# Side-chain swaps in a nanobody against an Alistipes S24 family peptidase

The target was an S24 family peptidase from Alistipes.

Target sequence: METTLIPKCDGGLRIVGDSMYPLLKSGDIVFYKQVHDIMHSIIWGEMYLISFYIDGDEYVSGKYLQKSDIPDHIVLVSYNEHHKPMEIHINRIRALAFIKASLRLNSLK

Starting nanobody, numbered sequentially rather than by an antibody scheme: QVQLQESGGGLVQAGGSLRLSCAASGSTSSIFSMGWYRQAPGKQREFVAISKGGITNYAGSVKGRFTISRDNAKNTVYLQMNSLEPEDTAVYYCNVFGLPADYWGQGTQVTVSA

Predicted structure:
């Protein structure tokens, strides 16, 4: 992999869990750029790294983001079809970052 | 790693105002949200206000009286507290989140006397 192919980003994070399986697998590294304006900067249908609350517990996951018909809500869509779409209020978003690239390191640590 | 420097607490009479600030330094490019929580003696820490992704949210008990603002160039968040009431007396904590971690300030005491 050439470094000139990695887009400018704000960080990298190792994926845990299976919501984007098999597109992203546990252990893959995603490179992300944070979203500074949730209301105006989401590119709908694209894949994001999102931190959000359910019942006071925090979750971090890769998701496609879709528009909702409900005001101030978004739809979280997993690539893994065994996970049903979730509709959440934007206030439940703890962090949002656009996934710019991913890397799978077989045998590398 | 993010380091937080809080300031602006103190003693004020009811009806008065204070402005808290919290400056972040270190690995600040990953910061997504900056906000404030508070803890009164014998109570659990409670949410006050947050600035995240261009959105601001307030606890119902402070809405209309407190204003959060943020200077991204200085990585600093402010809490302007107006019309203070004795019930606002607490230690106020700065909280910063940048994936994957939270960072917390040491807290600054705000005391509102009747």
């Amino acid at each position: 992999m050439e470094t000139t192919l990695i887009p400018k980003c704000d960080g990298g994070l190792r994926i845990v869990g299976d919501s984007m399986y098999p597109l992203l697998k546990s252990g893959d590294i995603v490179f992300y750029k944070q979203v500074h304006d949730i209301m105006h900067s989401i590119i709908w249908g694209e894949m994001y790294l999102i931190s959000f609350y359910i019942d006071g517990d925090e979750y971090v996951s890769g998701k496609y983001l879709q528009k909702s018909d409900i005001p101030d809500h978004i739809v979280l869509v997993s690539y893994n079809e065994h996970h049903k779409p979730m509709e959440i209020h934007i206030n439940r978003i703890r962090a949002l970052a656009f996934i710019k690239a991913s890397l799978r390191l077989n045998s590398l640590k | 790693q993010v380091q937080l420097q809080e300031s602006g607490g103190g003693l004020v009479q009811a009806g008065g105002s204070l402005r808290l600030s919290c400056a972040a330094s270190g690995s600040t490019s990953s910061i997504f949200s900056m906000g404030w929580y508070r803890q009164a003696p014998g109570k659990q820490r409670e949410f006050v206000a947050i600035s995240k992704g261009g959105i601001t949210n307030y606890a119902g008990s402070v809405k209309g009286r407190f204003t959060i603002s943020r200077d991204n160039a200085k990585n600093t968040v402010y809490l302007q507290m107006n019309s203070l009431e004795p019930e606002d007396t607490a230690v106020y904590y700065c909280n910063v989140f940048g994936l994957p971690a939270d960072y917390w300030g040491q807290g600054t005491q705000v005391t509102v006397s009747a």

No binding experiment stands behind these trials; structures and outcomes alike are predictions.

## Trial 1: P100T

For P100T, in the binder's CDR3, the model expected binding to rise. The starting nanobody had no reliable placement on the target, whereas this variant settled with T100 against target L13. Removing proline's backbone constraint may have let the loop fit, though the new contact could also have helped. This design became the template, the best so far and the basis for further swaps.

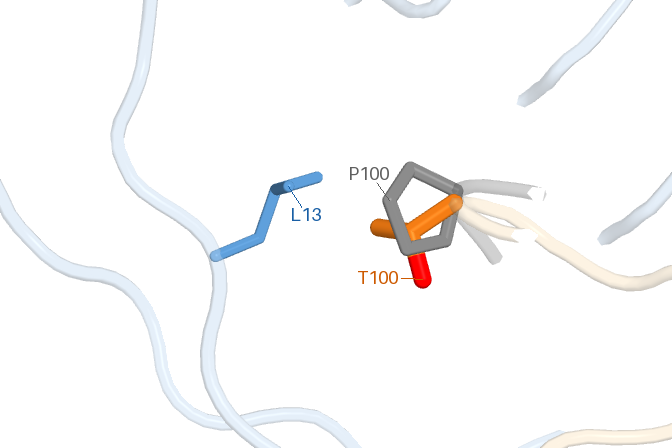
P100T beside target L13, with the old side chain gray, the new one orange and the target in blue. In every panel, a dashed line is a polar contact in that particular model; a bond that most other predictions lack is treated as absent in the text.

## Trial 2: G98L

The predicted effect of the CDR3 swap G98L on binding was strongly unfavorable. Glycine had only grazed target Q34 and A95, and with leucine the binder could no longer be placed reliably. The loop probably needed glycine's small size or flexibility, and G98 stayed.

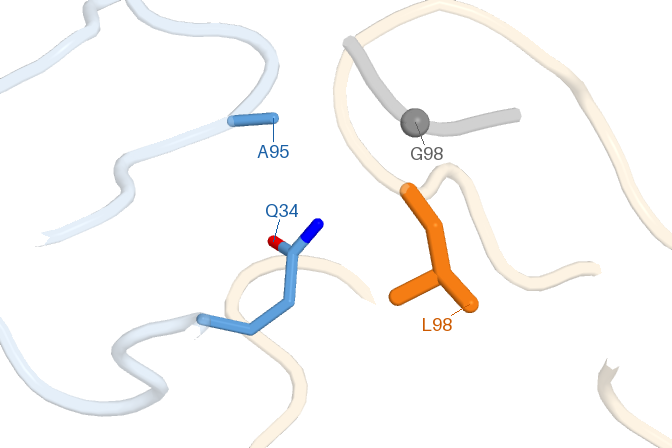
G98L with target Q34 and A95.

## Trial 3: S30R

With S30R in CDR1, the nanobody was predicted to bind far more weakly than the template. Serine had brushed target Q34, while arginine left the binding geometry uncertain. So slight an original contact did not explain so large a loss.

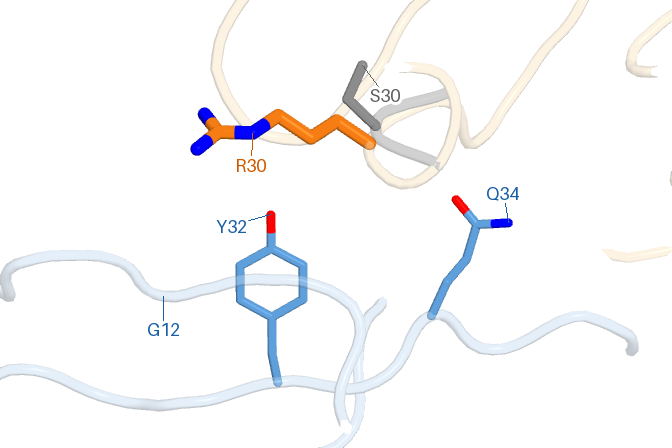
S30R with target G12, Y32 and Q34.

## Trial 4: G54S

The CDR2 swap G54S pushed predicted binding sharply downward. Glycine had made glancing contact with target H36, and the serine variant found no dependable fit. Since serine adds little bulk, the loop may have relied on a backbone shape that glycine adopts more easily.

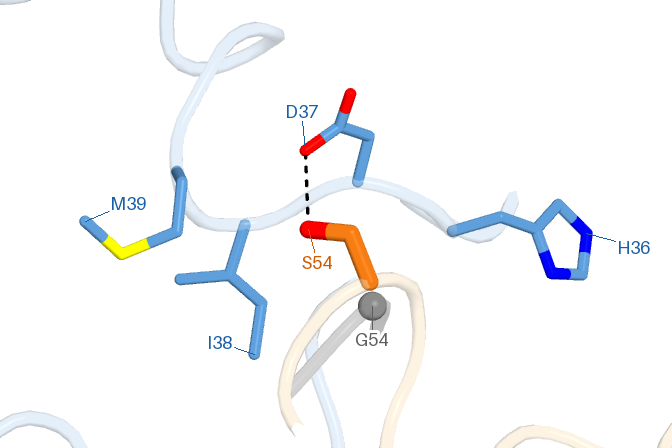
G54S with target H36, D37, I38 and M39.

## Trial 5: F32W

As far as modelled binding went, F32W in CDR1 was highly detrimental. Phenylalanine had nestled against target Q34, I38, R94, A95 and L96, but tryptophan gave no convincing complex. Its larger ring system was probably a poor fit among so many neighbors, and the template kept F32.

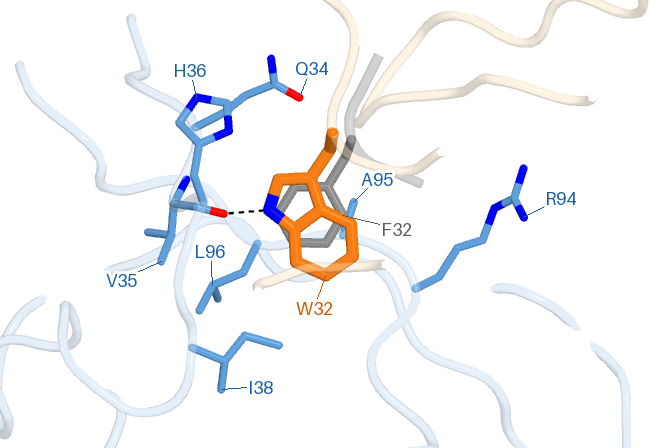
F32W with target residues including Q34, I38, R94, A95 and L96.

## Trial 6: I55T

For I55T in CDR2, binding was expected to fall. Isoleucine had rested against target M39 and I90, which threonine scarcely reached. A smaller, more polar side chain presumably covered this hydrophobic patch poorly. A new hydrogen bond from the binder's G98 backbone to target R94 did not make up the difference.

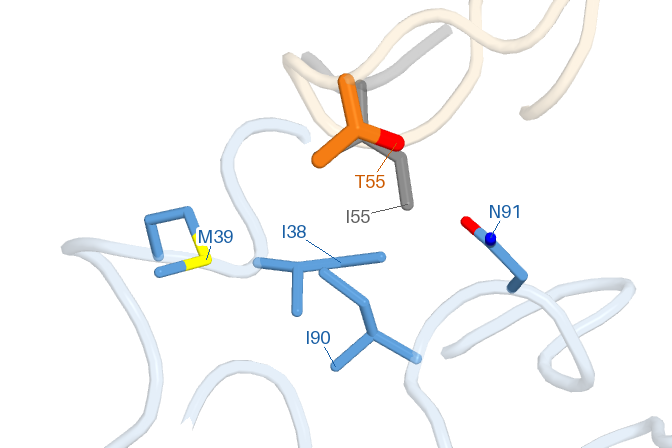
I55T with target I38, M39, I90 and N91.

## Trial 7: I55V

The prediction for I55V gave its effect on binding as unfavorable. Valine kept contact with target M39 but exchanged I90 for I38. The backbones of binder F32 and G98 also gained hydrogen bonds to target Q34 and R94, respectively. Because nonpolar valine fell short as threonine had, isoleucine's reach toward target I90 seemed to matter, and I55 stayed.

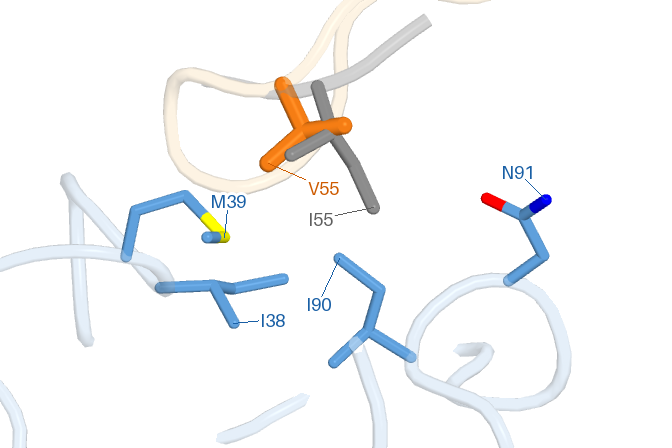
I55V with target I38, M39, I90 and N91.

## Trial 8: F97L

The nanobody carrying F97L in CDR3 was computed to bind much more weakly than the template. Phenylalanine had lain against target R94, and leucine left the binder without a well-defined position. An aromatic face can interact favorably with arginine, an advantage that leucine probably could not replace.

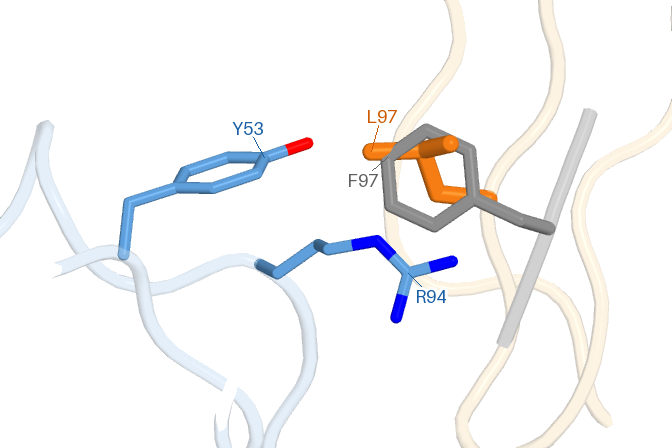
F97L with target Y53 and R94.

## Trial 9: F97Q

F97Q drove predicted binding steeply downward. With glutamine replacing the ring that had met target R94, no trustworthy arrangement emerged. Neither an aliphatic nor a polar substitute had served, which strengthened the inference that the ring itself mattered.

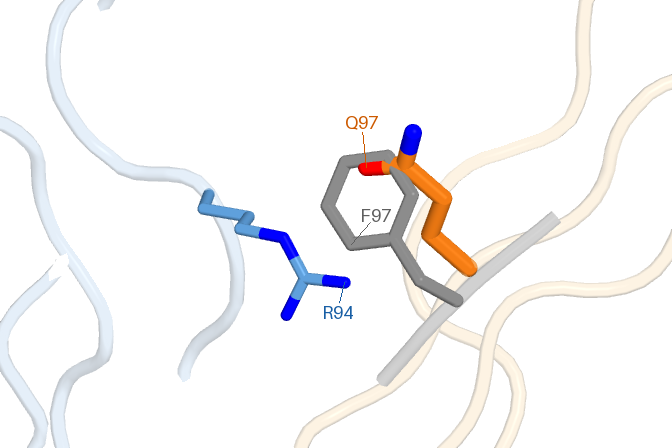
F97Q with target R94.

## Trial 10: S30Y

For computed binding to the target, S30Y in CDR1 was detrimental. Where serine had only skimmed target Q34, tyrosine pressed against Y32, Q34 and A97 and hydrogen-bonded to the L96 backbone. Binder F32 also gained contact with target I93, and binder F97 with target S51 and A95.

However, binder S33 lost its hydrogen bond to the backbone of target R94, which may have outweighed those gains. Together with S30R, this suggested that a large residue here disturbed the seating of CDR1. The template kept S30.

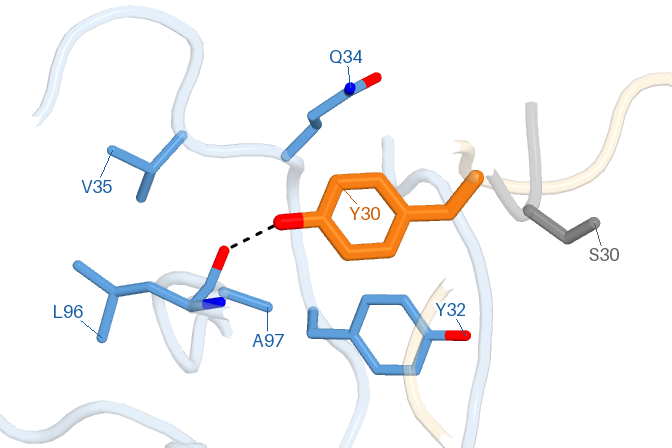
S30Y with target Y32, Q34, V35, L96 and A97.

## Trial 11: G53M

For G53M in CDR2, the model expected binding to fall a long way. Glycine had formed a backbone-to-backbone hydrogen bond with target I38, and the methionine variant could not be positioned with confidence. Such a close approach of the main chains probably left little room for a long side chain.

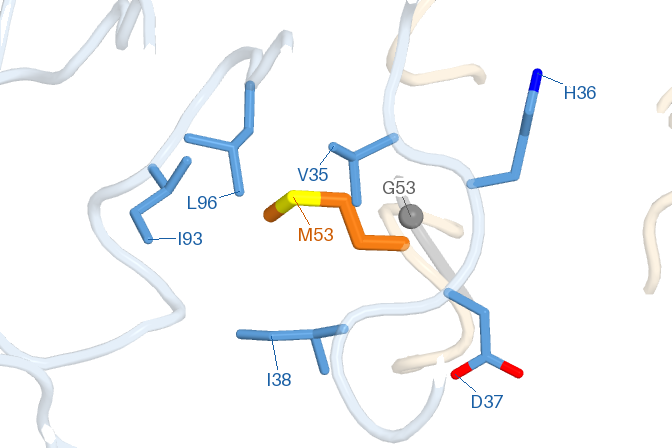
G53M with target residues including V35, H36, D37 and I38.

## Trial 12: K52Y

The computed effect of K52Y, in CDR2, on binding was favorable. Lysine had contacted target N91 and I93 and hydrogen-bonded to their backbones. Tyrosine bonded instead to the backbones of target V35 and L96, while fitting against I38, I93, R94, A95 and L96. A ring with a polar tip appeared to suit this largely hydrophobic site with accessible backbone groups.

Nearby, binder S33 gained packing and a main-chain hydrogen bond with target R94. Binder F32 traded target I38 and R94 for A97, and the backbone of binder S29 lost its hydrogen bond to target Q34. K52Y joined P100T in the template.

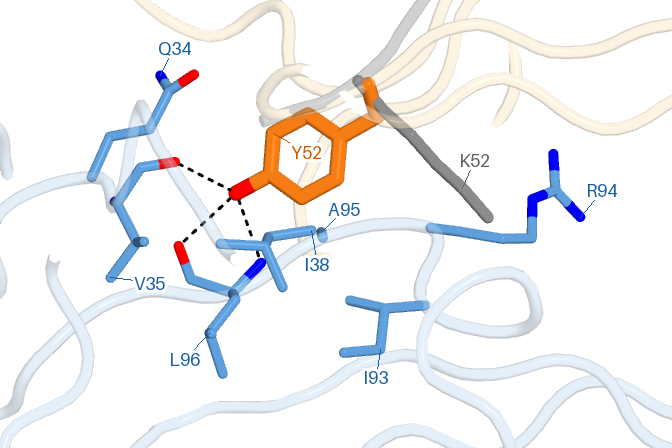
K52Y with target residues including V35, I38, I93, R94, A95 and L96.

## Trial 13: G54K

With G54K in CDR2, the nanobody was predicted to bind more weakly than the new template. Glycine had lightly touched target H36, whereas lysine found no lasting partner. Binder L99 gained contact with target L13, but the main-chain hydrogen bonds from binder S33 to target R94 and from binder G53 to target I38 disappeared. As with G54S, replacing glycine may have reshaped the loop, and G54 stayed.

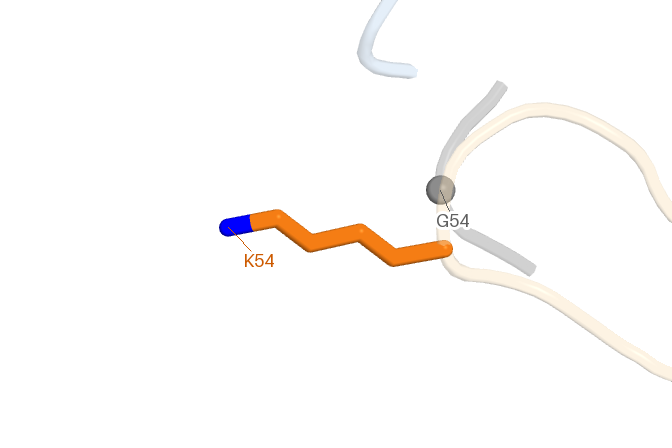
G54K, with no target residue near enough to be drawn.

## Trial 14: F97G

F97G in CDR3 pushed modelled binding far downward. The packing of phenylalanine against target R94 dwindled to a faint touch with glycine. In agreement with the leucine and glutamine variants, this pointed to a need for the aromatic ring, so the template kept F97.

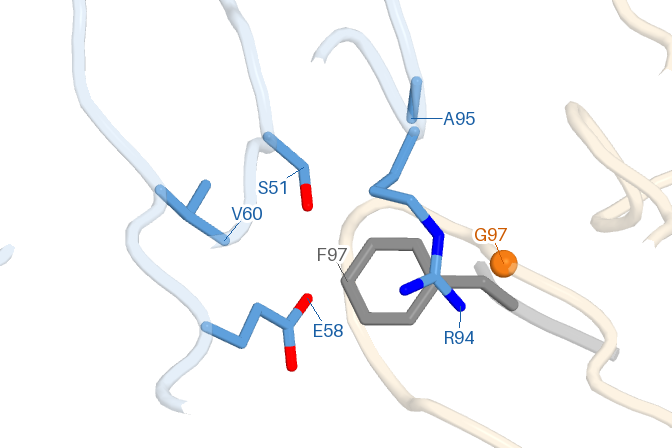
F97G with target S51, E58, V60, R94 and A95.

## Trial 15: L99F

As far as predicted binding went, L99F in CDR3 was beneficial. Leucine had sat against target Y32, L49 and A95. Phenylalanine kept those partners and added target L13, I50, S51, V60 and L96, probably filling this mostly hydrophobic surface more completely.

Binder F32 gained contact with target Y32, and binder F97 with target E58. Meanwhile, binder S33 lost its main-chain pairing with target R94, and binder T100 no longer leaned on target L13. L99F was carried forward with P100T and K52Y.

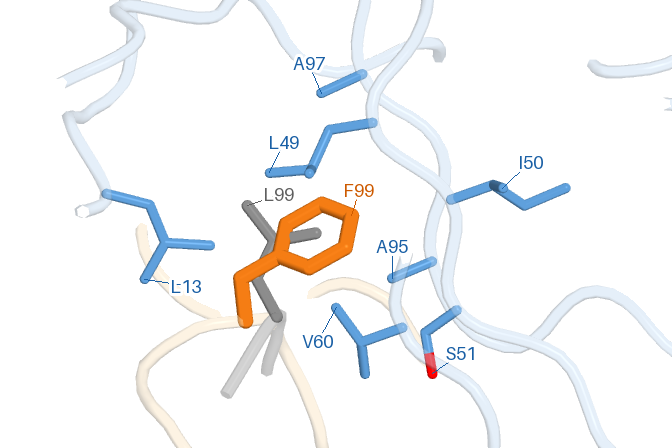
L99F with target L13, L49, I50, S51, V60, A95 and A97.

## Trial 16: N57D

For N57D in CDR2, binding was expected to fall sharply. Asparagine had rested on target N91. Aspartate kept that contact and added hydrogen bonds to target Y53 and N91 and a salt bridge with target R92, while binder F97 lost contact with target E58. These contacts did not readily explain the drop, although stripping water from a charged group may have been costly. N57 stayed.

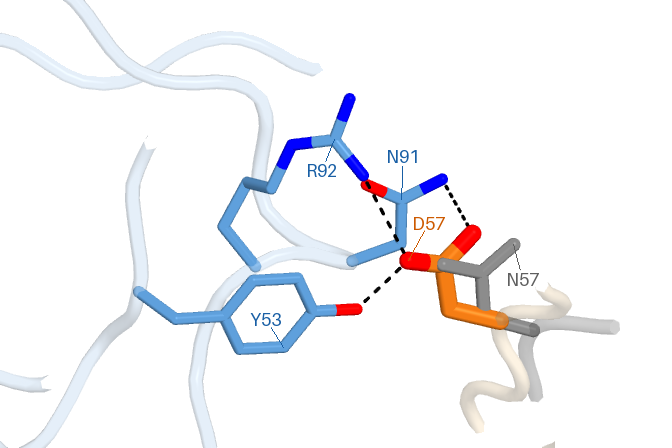
N57D with target Y53, N91 and R92.

## Trial 17: Y52F

The prediction for Y52F in CDR2 gave its effect on binding as strongly unfavorable. Tyrosine had combined broad packing with hydrogen bonds to the backbones of target V35 and L96, but phenylalanine yielded no reliable complex. Only the hydroxyl had been removed, and the earlier lysine had also bonded to target backbone, so a hydrogen-bonding tip seemed important here. The template kept Y52.

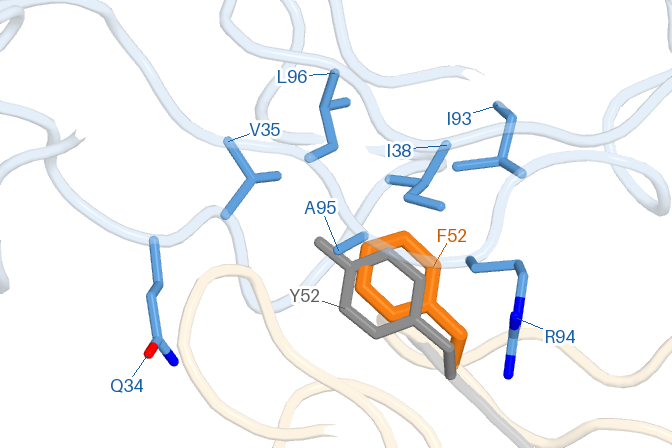
Y52F with target residues including V35, I38, I93, R94, A95 and L96.

## The resulting design and the target's preferences

The best design overall came from trial 15 and carried P100T, K52Y and L99F. It was predicted to bind far better than the starting nanobody, with a confidently modelled interface.

Final sequence: QVQLQESGGGLVQAGGSLRLSCAASGSTSSIFSMGWYRQAPGKQREFVAISYGGITNYAGSVKGRFTISRDNAKNTVYLQMNSLEPEDTAVYYCNVFGFTADYWGQGTQVTVSA

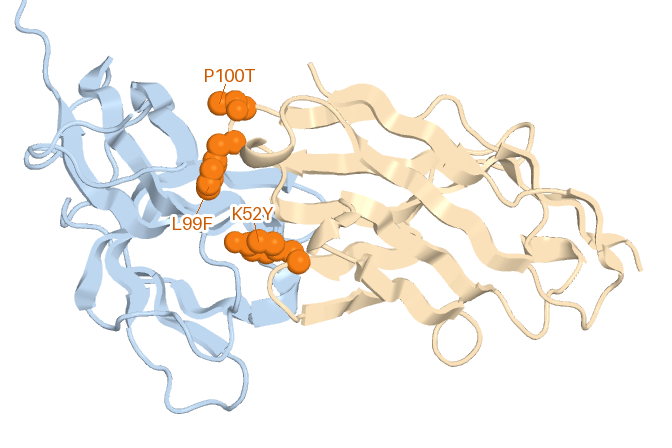
The whole final complex, with the target pale blue, the binder pale orange and the side chains changed by P100T, K52Y and L99F as orange spheres.

The predictions favored an interface carried by well-fitted aromatic side chains. Binder F99 covered the target's strand surface around L13, L49 and V60, binder F32 lay against target Y32, Q34 and A95 through A97, and binder F97 met target S51, E58 and R94. Binder position 52 did best with tyrosine, which offered a ring for packing and a hydroxyl for the backbones of target V35 and L96.

Around these, the predictions preferred isoleucine at binder position 55 to reach target M39 and I90, neutral asparagine at 57 beside target N91, and threonine over proline at 100. Hydrogen bonds involving backbone groups tied binder I31, S33 and G53 to target Q34, R94 and I38, respectively.

The predictions argued against replacing the binder's glycines at 53, 54 and 98, enlarging S30 or F32, shortening I55, placing a negative charge at 57, or removing the F97 ring or Y52 hydroxyl. Added contacts alone were no guarantee of stronger predicted binding: the favored binder paired close hydrophobic packing with small loop residues and hydrogen bonds to the target's backbone.